Editing a minibinder against a sugar N-acetyltransferase

The target is UDP-4-amino-4,6-dideoxy-N-acetyl-beta-L-altrosamine N-acetyltransferase.

Target sequence: MLNLKKDFIFDDLMVKNFINTSTEEKEIVRNCRNHASVREWMYSDNIISSEEHMNFIKNLKNDTKNFYWFVQKGQEFIGVISLNKIDLKNKNSYFGIYSNPYCKLKDKGNLLIKCLKKLVFDIAELHTLKLEVIDNNKRAISFYKKSGFKEEGRLKEFVFKSGNWYDMIVMGIIEREKIHGN

Starting binder: SLEEQMEALKQQKAQLRQKYEALQEEYEAKGNQDKEILDQMMQALLQMLAIRYQMQQVAEAMKAQ

Predicted complex (target, then binder):
């Protein structure tokens, strides 16, 4: 039976589910999420209080469709990965990634997407993975293209942020049976 | 010794916890908006994470003896 409420180790990366994190790890995530460079790309631009964050994590214990992981390499916090609106019948999910802006490793984004792909395609055995990104986030779009994601659609003026309307780009990746052929 | 290393790590972590708590109090008093205080809070937390990892390594070494 599939269990996504647990921790994983992929190579030298510890991938710890939010419900299993320490108080300090929960605070690290909250401070990371509140950092301007992370917060500006989130749906909500509000500062998250300690109480709001703890309640969010408490509610994850019974959530069957949304999962969040704290990713660590040795003593370094790399970032957070998530699966959202997972659909096991149709074998798809949306995902999220945000990296620790204080992490100096240049490959932190690649480490996060690698962990995500292992979770999605090796552990959960999903077929399709999707993301939504604001069209002016050129760095994220370029990163996902290099990671194998392809643009699948553009929702015109779908996001209102800071007094402006932005398009929402839908990108996706489809797992083919090439893994079994290798 | 491994016991001395563990005690030093615990003391360092306790000092960082005190620093974090003081910063958090100041951050909240200023409306959760001060970028410099947030940066210092995060640095303290990340140092505590590194110390926790080091304590785990020392504890594992103690078990191997």
């Amino acid at each position: 039976m599939l269990n996504l409420k647990k921790d994983f180790i992929f190579d030298d990366l510890m991938v710890k589910n939010f419900i299993n994190t320490s108080t300090e790890e929960k605070e690290i995530v909250r401070n990371c999420r509140n950092h301007a460079s992370v917060r500006e790309w989130m749906y909500s631009d509000n500062i998250i209080s300690s109480e709001e964050h703890m309640n969010f994590i408490k509610n994850l214990k019974n959530d069957t469709k949304n999962f969040y992981w704290f990713v660590q390499k040795g003593q370094e916090f790399i970032g957070v990965i998530s699966l959202n609106k997972i659909d096991l019948k149709n074998k798809n999910s949306y995902f999220g990634i945000y990296s620790n802006p204080y992490c100096k490793l240049k490959d932190k984004g690649n480490l996060l997407i690698k962990c995500l792909k292992k979770l999605v395609f090796d552990i959960a055995e999903l077929h399709t993975l999707k993301l939504e990104v604001i069209d002016n986030n050129k760095r994220a779009i370029s990163f996902y293209k290099k990671s194998g994601f392809k643009e699948e659609g553009r929702l015109k003026e779908f996001v209102f942020k800071s007094g402006n309307w932005y398009d929402m780009i839908v990108m996706g990746i489809i797992e083919r049976e090439k893994i079994h052929g290798n | 010794s491994l016991e001395e290393q563990m005690e030093a790590l615990k003391q360092q972590k306790a000092q960082l916890r005190q620093k974090y708590e003081a910063l958090q109090e100041e951050y909240e008093a200023k409306g959760n908006q001060d970028k410099e205080i947030l940066d210092q809070m995060m640095q303290a937390l990340l140092q505590m994470l590194a110390i926790r990892y080091q304590m785990q390594q020392v504890a594992e070494a103690m078990k191997a003896q």

Every structure here is computed, and every verdict on binding comes from those models rather than from measurement.

Versus the starting design, the L38A+Y53W mutant is predicted to be the stronger binder. Both edits sit in the binder's second helix. Tyr53 already rests against the target's Gly74 and Gln75 loop, and tryptophan keeps that packing while adding a hydrogen bond to the Gly74 backbone. Leu38 only grazes the target, and alanine touches less still. The new bond is a plausible source of the gain, though neither edit is tested alone. Both carry forward into the baseline, the best design so far.

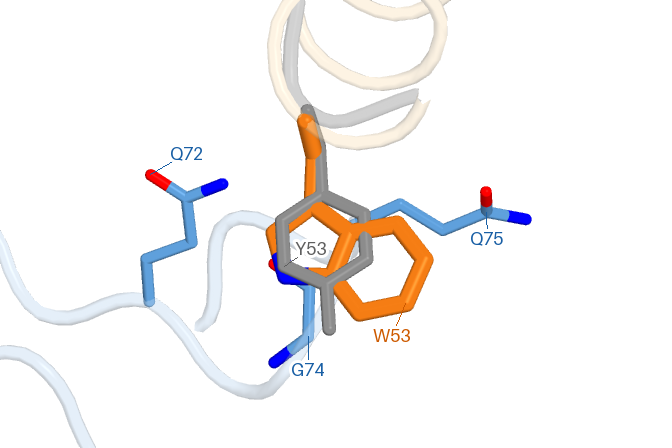
Y53W near the target's Gln72, Gly74 and Gln75, with the old side chain gray, the new one orange and target residues blue. Throughout, dashed lines are the polar contacts of just the one model drawn; some don't hold up in repeat predictions, and the text doesn't count them.

The computed verdict on D39N+L49M is sharply reduced binding. In the second helix, Asp39 hydrogen-bonds to the target's Tyr102, and neutral asparagine loses that bond. Leu49 nestles among the target's Ile28, Phe70, Gln72 and Phe77, whereas methionine leaves Gln72 and Phe77 and reaches toward Glu25. The binder's Met42 and Leu46 also come off Phe77, suggesting that the hydrophobic center of the interface loosens. The baseline stays.

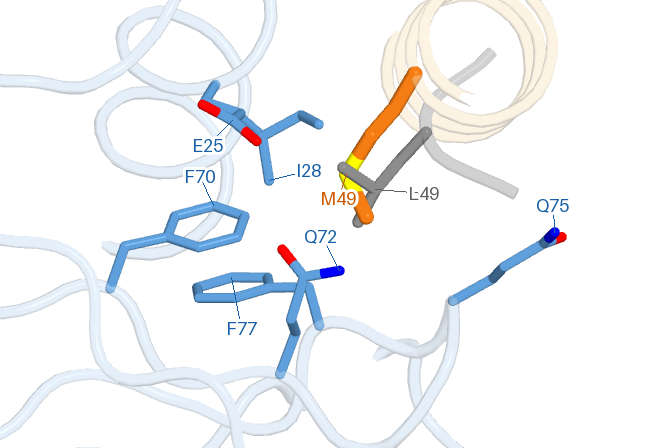
L49M among the target's Glu25, Ile28, Phe70, Gln72 and Phe77.

Under D39L+M42R+L49V+R52Y, predicted affinity falls steeply. The model cannot place this mutant reliably, so only the old contacts offer clues. The binder's Met42 lies against the target's Ile28, Asn31, Cys32, Phe77 and Tyr102, a largely nonpolar patch likely to resist a charged arginine. The other edits shrink Leu49 and remove both the Asp39 hydrogen bond and Arg52's salt bridge to the target's Glu25. None is kept.

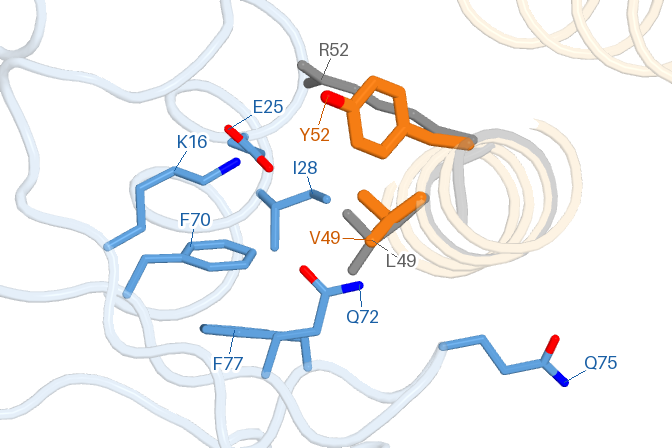
L49V and R52Y laid onto the baseline pose, near the target's Lys16, Glu25, Ile28 and Phe77.

The D39Y+A50V mutant is modelled as a far worse binder than the baseline. Tyr39 still packs against the target's Tyr102 and forms a backbone hydrogen bond with it, but Val50 loses alanine's contact with the target's Gln75. The binder's Met42 and Leu46 again leave Phe77. A bond to Tyr102 is apparently not enough when the neighboring packing slips, and both edits are dropped.

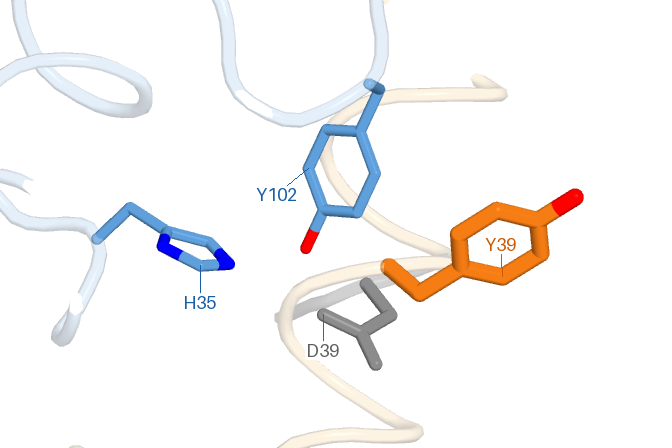
D39Y beside the target's His35 and Tyr102.

Against the baseline, L49H+A50Q is probably much the weaker binder. His49 hydrogen-bonds to the target's Gln72 but gives up Phe77, and Gln50 only brushes Gln75. Further along the helix, the binder's Trp53 stops packing on Gly74 and Gln54 loses its bond to Gln75. A polar ring may be a poor substitute for leucine beside aromatic side chains, and the baseline stands.

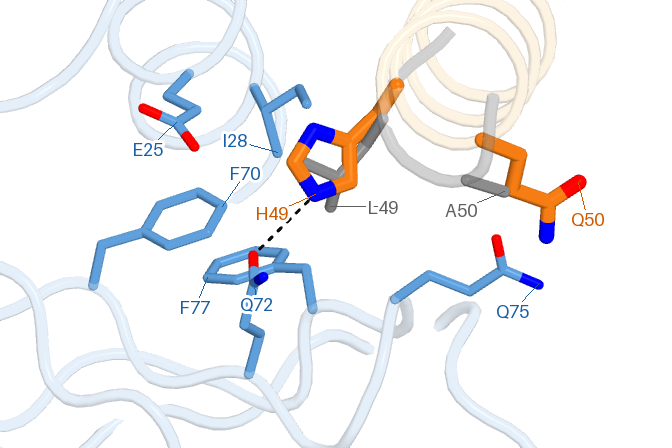
L49H and A50Q near the target's Ile28, Phe70, Gln72, Gln75 and Phe77.

For K13H+Q24D, the prediction is essentially unchanged binding. Both positions lie in the binder's first helix. His13 makes a hydrogen bond to the target's Glu24, which lysine only skims, while Asp24 loses glutamine's faint contact with the target's Glu27 and Arg30. The binder's Arg52 switches its salt bridge from Glu25 to Glu24. These shifts may cancel or simply matter little, and the edits are not adopted.

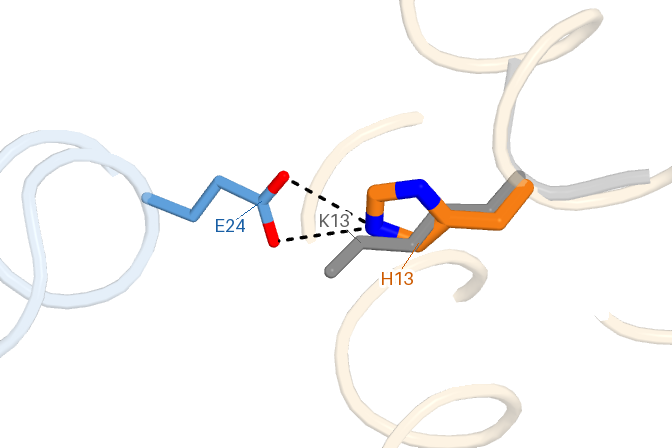
K13H next to the target's Glu24.

With Y20W+D39P+L45A+A50L, expected affinity drops a long way. No dependable complex emerges. In the baseline, Tyr20 on the first helix hydrogen-bonds to the target's Glu27, and Leu45 on the second covers Glu27, Ile28 and Asn31. Tryptophan lacks the hydroxyl, alanine is too short to offer the same cover, proline can disturb a helix, and leucine adds bulk beside the target's Gln75. Any of these could contribute, and all are discarded.

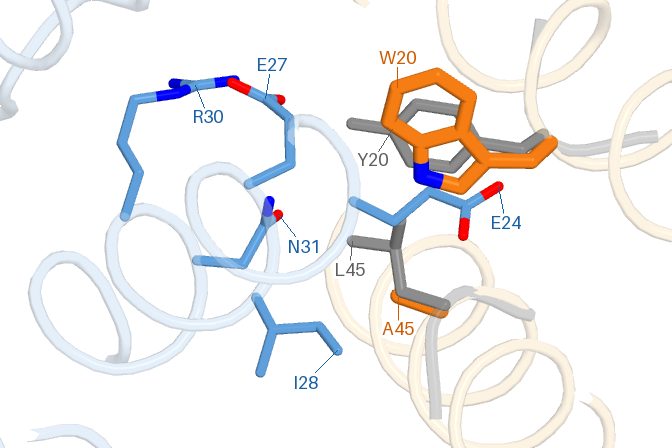
Y20W and L45A laid onto the baseline pose, by the target's Glu27, Ile28, Arg30 and Asn31.

The R17K+A38V+L49V+Q54M mutant comes out as a worse binder in the prediction. Lys17, in the first helix, fails to hold arginine's salt bridge to the target's Glu24. The shorter Val49 reaches only Ile28, Met54 cannot replace glutamine's hydrogen bond to Gln75, and Val38 remains marginal. Even chemically mild swaps can cost specific contacts, so the baseline is retained.

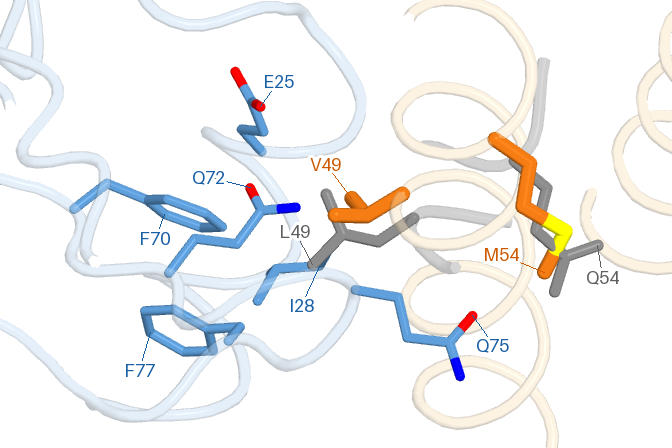
L49V and Q54M near the target's Ile28, Phe70, Gln75 and Phe77.

Compared with the baseline, A38Q+D39F+L45H+A50P is predicted to be a far weaker binder. Its position on the target is uncertain. Ala38 has little contact to lose, but the other edits remove the carboxylate of Asp39, put a polar ring where Leu45 meets the target's Ile28, and insert proline into the second helix. Damage to either the packing or the helix could explain the result. Nothing carries forward.

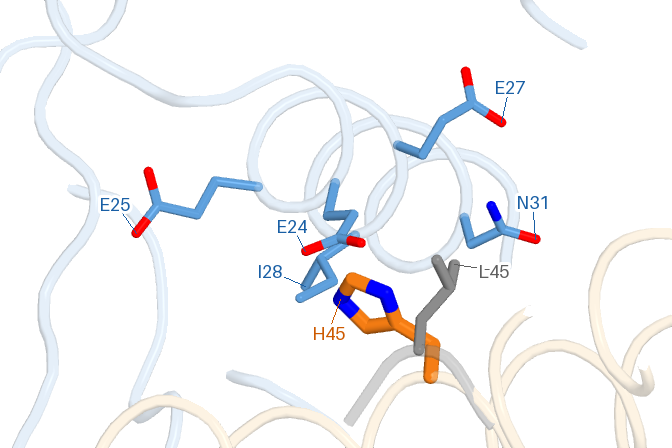
L45H laid onto the baseline pose, beside the target's Glu27, Ile28 and Asn31.

The modelled verdict on Y20H+D39I+M41N+L49W is greatly reduced binding. Trp49 spreads over more of the target than leucine and hydrogen-bonds to Glu25, while Asn41, also in the second helix, bonds to the target's Asn31. However, His20 and Ile39 lose the bonds to Glu27 and Tyr102, and the binder's Met42 and Leu46 part from Phe77. The added contacts do not seem to repay these losses, and the baseline holds.

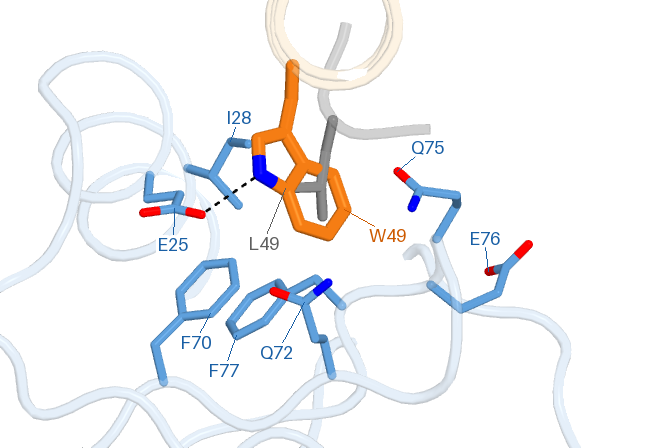
L49W among the target's Glu25, Ile28, Phe70, Gln72, Glu76 and Phe77.

Under K13H+Q24F+Y27N+N32G, predicted affinity goes up. His13 again bonds to the target's Glu24, and Phe24 packs against the target's Ser50, beyond glutamine's former contacts. Gly32, in the binder's loop, lightly touches the target's Ile47, while binder position 27 in the first helix makes no lasting contact before or after. Asp39 stops packing on Tyr102 but keeps its hydrogen bond. K13H brought no gain alongside Q24D, so the new aromatic contact or a more flexible loop may be what helps, though no edit is isolated. All four join the baseline.

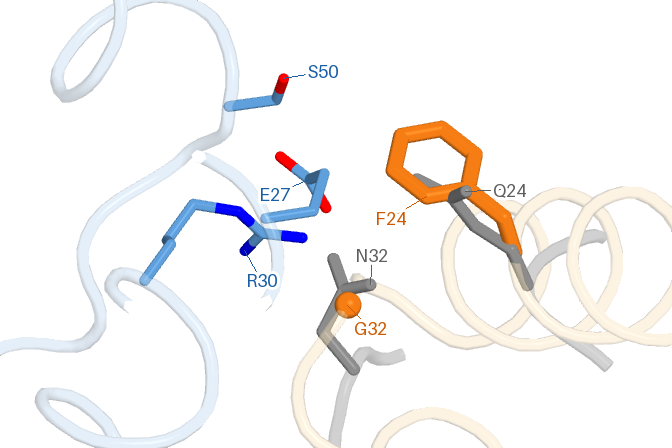
Q24F and N32G, shown with the target's Glu27, Arg30 and Ser50.

The Y20H+A38V+D39S+L45M mutant is expected to bind worse than this new baseline. Met45 covers the same target residues as leucine, and Val38 stays peripheral. But His20 lets go of the target's Glu27 and Ser39 loses the bond to Tyr102. The binder's His13 and Phe24 also lose their partners, hinting that Tyr20 helps seat the first helix. These edits are set aside.

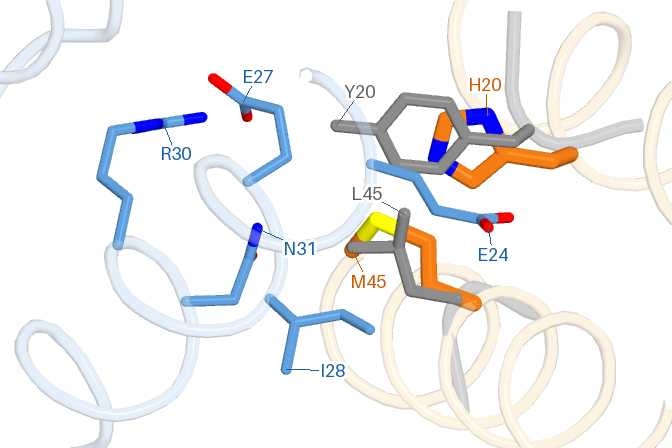
L45M and Y20H near the target's Glu27, Ile28, Arg30 and Asn31.

Versus the baseline, M42E+L45A is probably a much weaker binder. The model finds no trustworthy arrangement for it. The binder's Met42 and Leu45 sit about a helical turn apart and share the target's Ile28 and Asn31. Charging one and truncating the other plausibly dismantles that packing. As with arginine earlier, a charge at position 42 accompanies a large loss, and the baseline is unchanged.

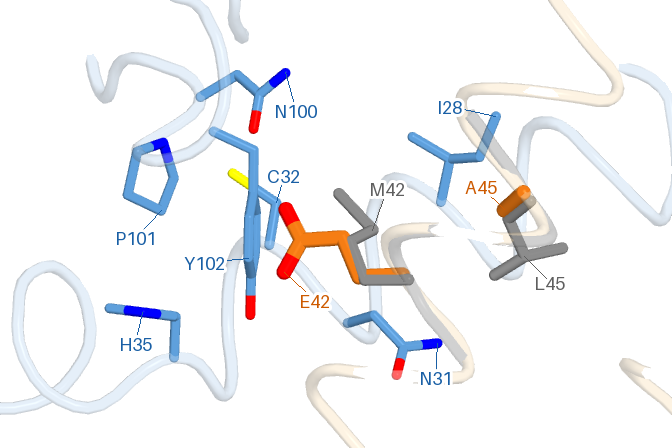
M42E and L45A laid onto the baseline pose, near the target's Ile28, Asn31, Cys32 and Tyr102.

The computed verdict on E21D+F24Y+Q33L+R52K is roughly unchanged binding. Tyr24 only grazes the target's Ser50, and Leu33, in the binder's loop, packs on the target's Ile47 as glutamine does. Position 21 in the first helix has no stable partner either way. Arg52 by now only skims the target's Glu24, as does lysine. These edge positions appear to have some latitude, but the edits are not taken up.

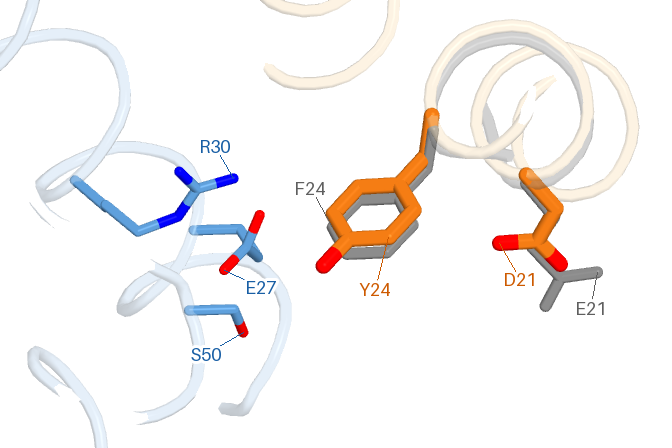
F24Y and E21D, shown with the target's Glu27, Arg30 and Ser50.

With F24N+L45I+M48K+Q54S, modelled affinity goes far down. No convincing pose remains. The edits remove the binder's ring from the target's Ser50, reshape Leu45 against Ile28, and shorten the side chain that bonds to Gln75. Lysine might seem a natural replacement for Met48, which packs on the target's acidic Glu24 from the second helix, but its own effect cannot be read here. The mutant is dropped.

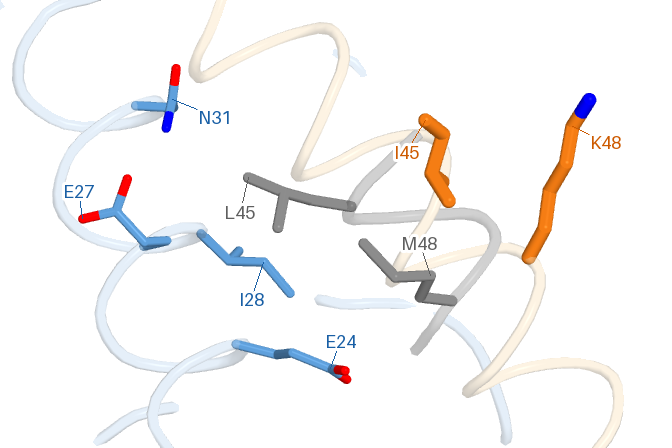
L45I and M48K laid onto the baseline pose, by the target's Glu24, Glu27, Ile28 and Asn31.

The H13N+F24L+Q33F+D39I mutant is predicted to bind far worse than the baseline. Phe33 keeps the contact with the target's Ile47, but Asn13 loses Glu24, Leu24 leaves Ser50, and Ile39 cannot make aspartate's bond to Tyr102. Once more the binder's Met42 and Leu46 lift off Phe77, which suggests that Asp39 helps hold that stretch of helix in place. The baseline stays.

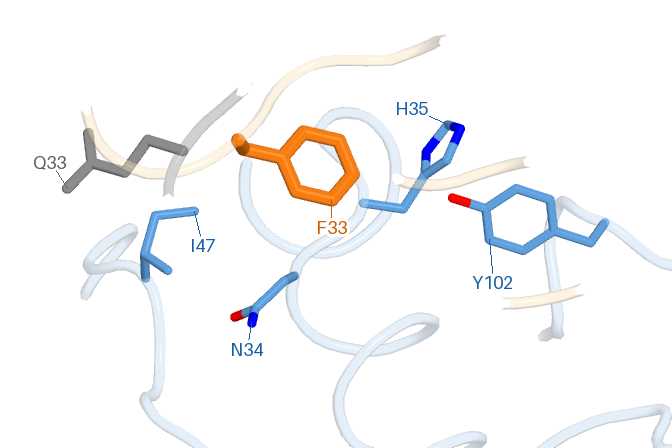
Q33F near the target's Asn34, His35, Ile47 and Tyr102.

Relative to the baseline, R17Q+L45E+L46Y+A50F is expected to be much the weaker binder. Its placement is unresolved. Gln17 lacks the charge for a salt bridge to the target's Glu24, and Glu45 would bring an acid close to the target's Glu27. Tyrosine may crowd the space Leu46 fills among the target's Ile28, Phe77 and Tyr102, and phenylalanine may do likewise beside Gln75. None is retained.

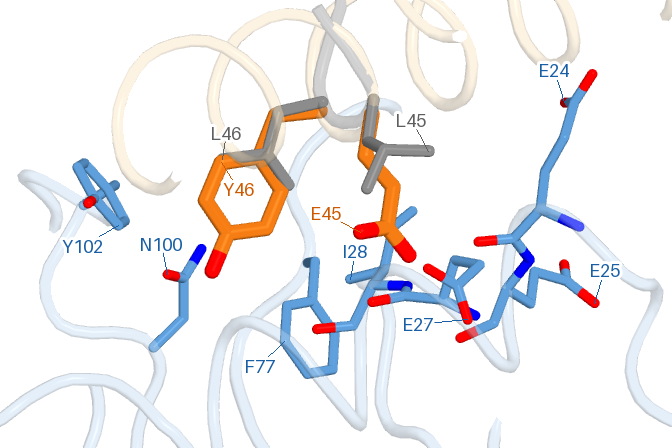
L45E and L46Y laid onto the baseline pose, near the target's Glu27, Ile28, Phe77 and Tyr102.

For Y20N+W53S, the predicted verdict is heavily reduced binding. Asn20 no longer holds the target's Glu27. Ser53 finds a hydrogen bond to the target's Gln72 and still touches Gln75, but loses both the bond and the packing at Gly74. Small polar side chains seem unable to supply the reach and surface of these aromatic rings, though the loss cannot be divided between them. The baseline stands.

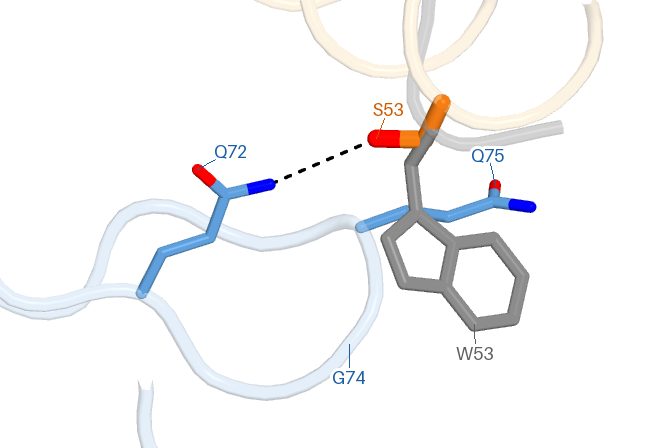
W53S beside the target's Gln72, Gly74 and Gln75.

The best design overall therefore carries K13H+Q24F+Y27N+N32G+L38A+Y53W. It is predicted to bind far better than the start, with a confidently modelled interface.

Final binder: SLEEQMEALKQQHAQLRQKYEALFEENEAKGGQDKEIADQMMQALLQMLAIRWQMQQVAEAMKAQ

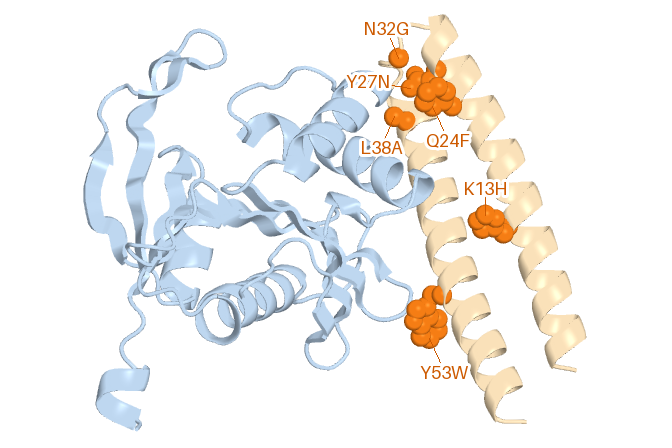
The final complex, with the target pale blue, the binder pale orange and the side chains that differ from the start as orange spheres.

The predictions favor a hydrophobic second-helix face, with the binder's Met42, Leu45, Leu46 and Leu49 covering the target's Ile28 and its neighbors, especially Phe77. Around it, they favor Asp39 bonding to the target's Tyr102, and a small Ala50, a large Trp53 and a polar Gln54 at the target's Gly74 and Gln75 loop. On the first helix, the preferred pattern is Arg17 paired with the target's Glu24, Tyr20 bonded to Glu27, and an aromatic residue at binder position 24 near the target's Ser50. His13 is compatible but of uncertain benefit, while binder positions 21, 33 and 52 look more forgiving.

The models argue against charges or polar rings in the hydrophobic face, prolines in the second helix, extra bulk at position 50, and replacing Asp39, Tyr20, Leu45 or Leu49. Every mutant combines edits, so these preferences are inferences, but a new hydrogen bond repeatedly fails to rescue predicted binding when the binder's packing on the target's Phe77 gives way.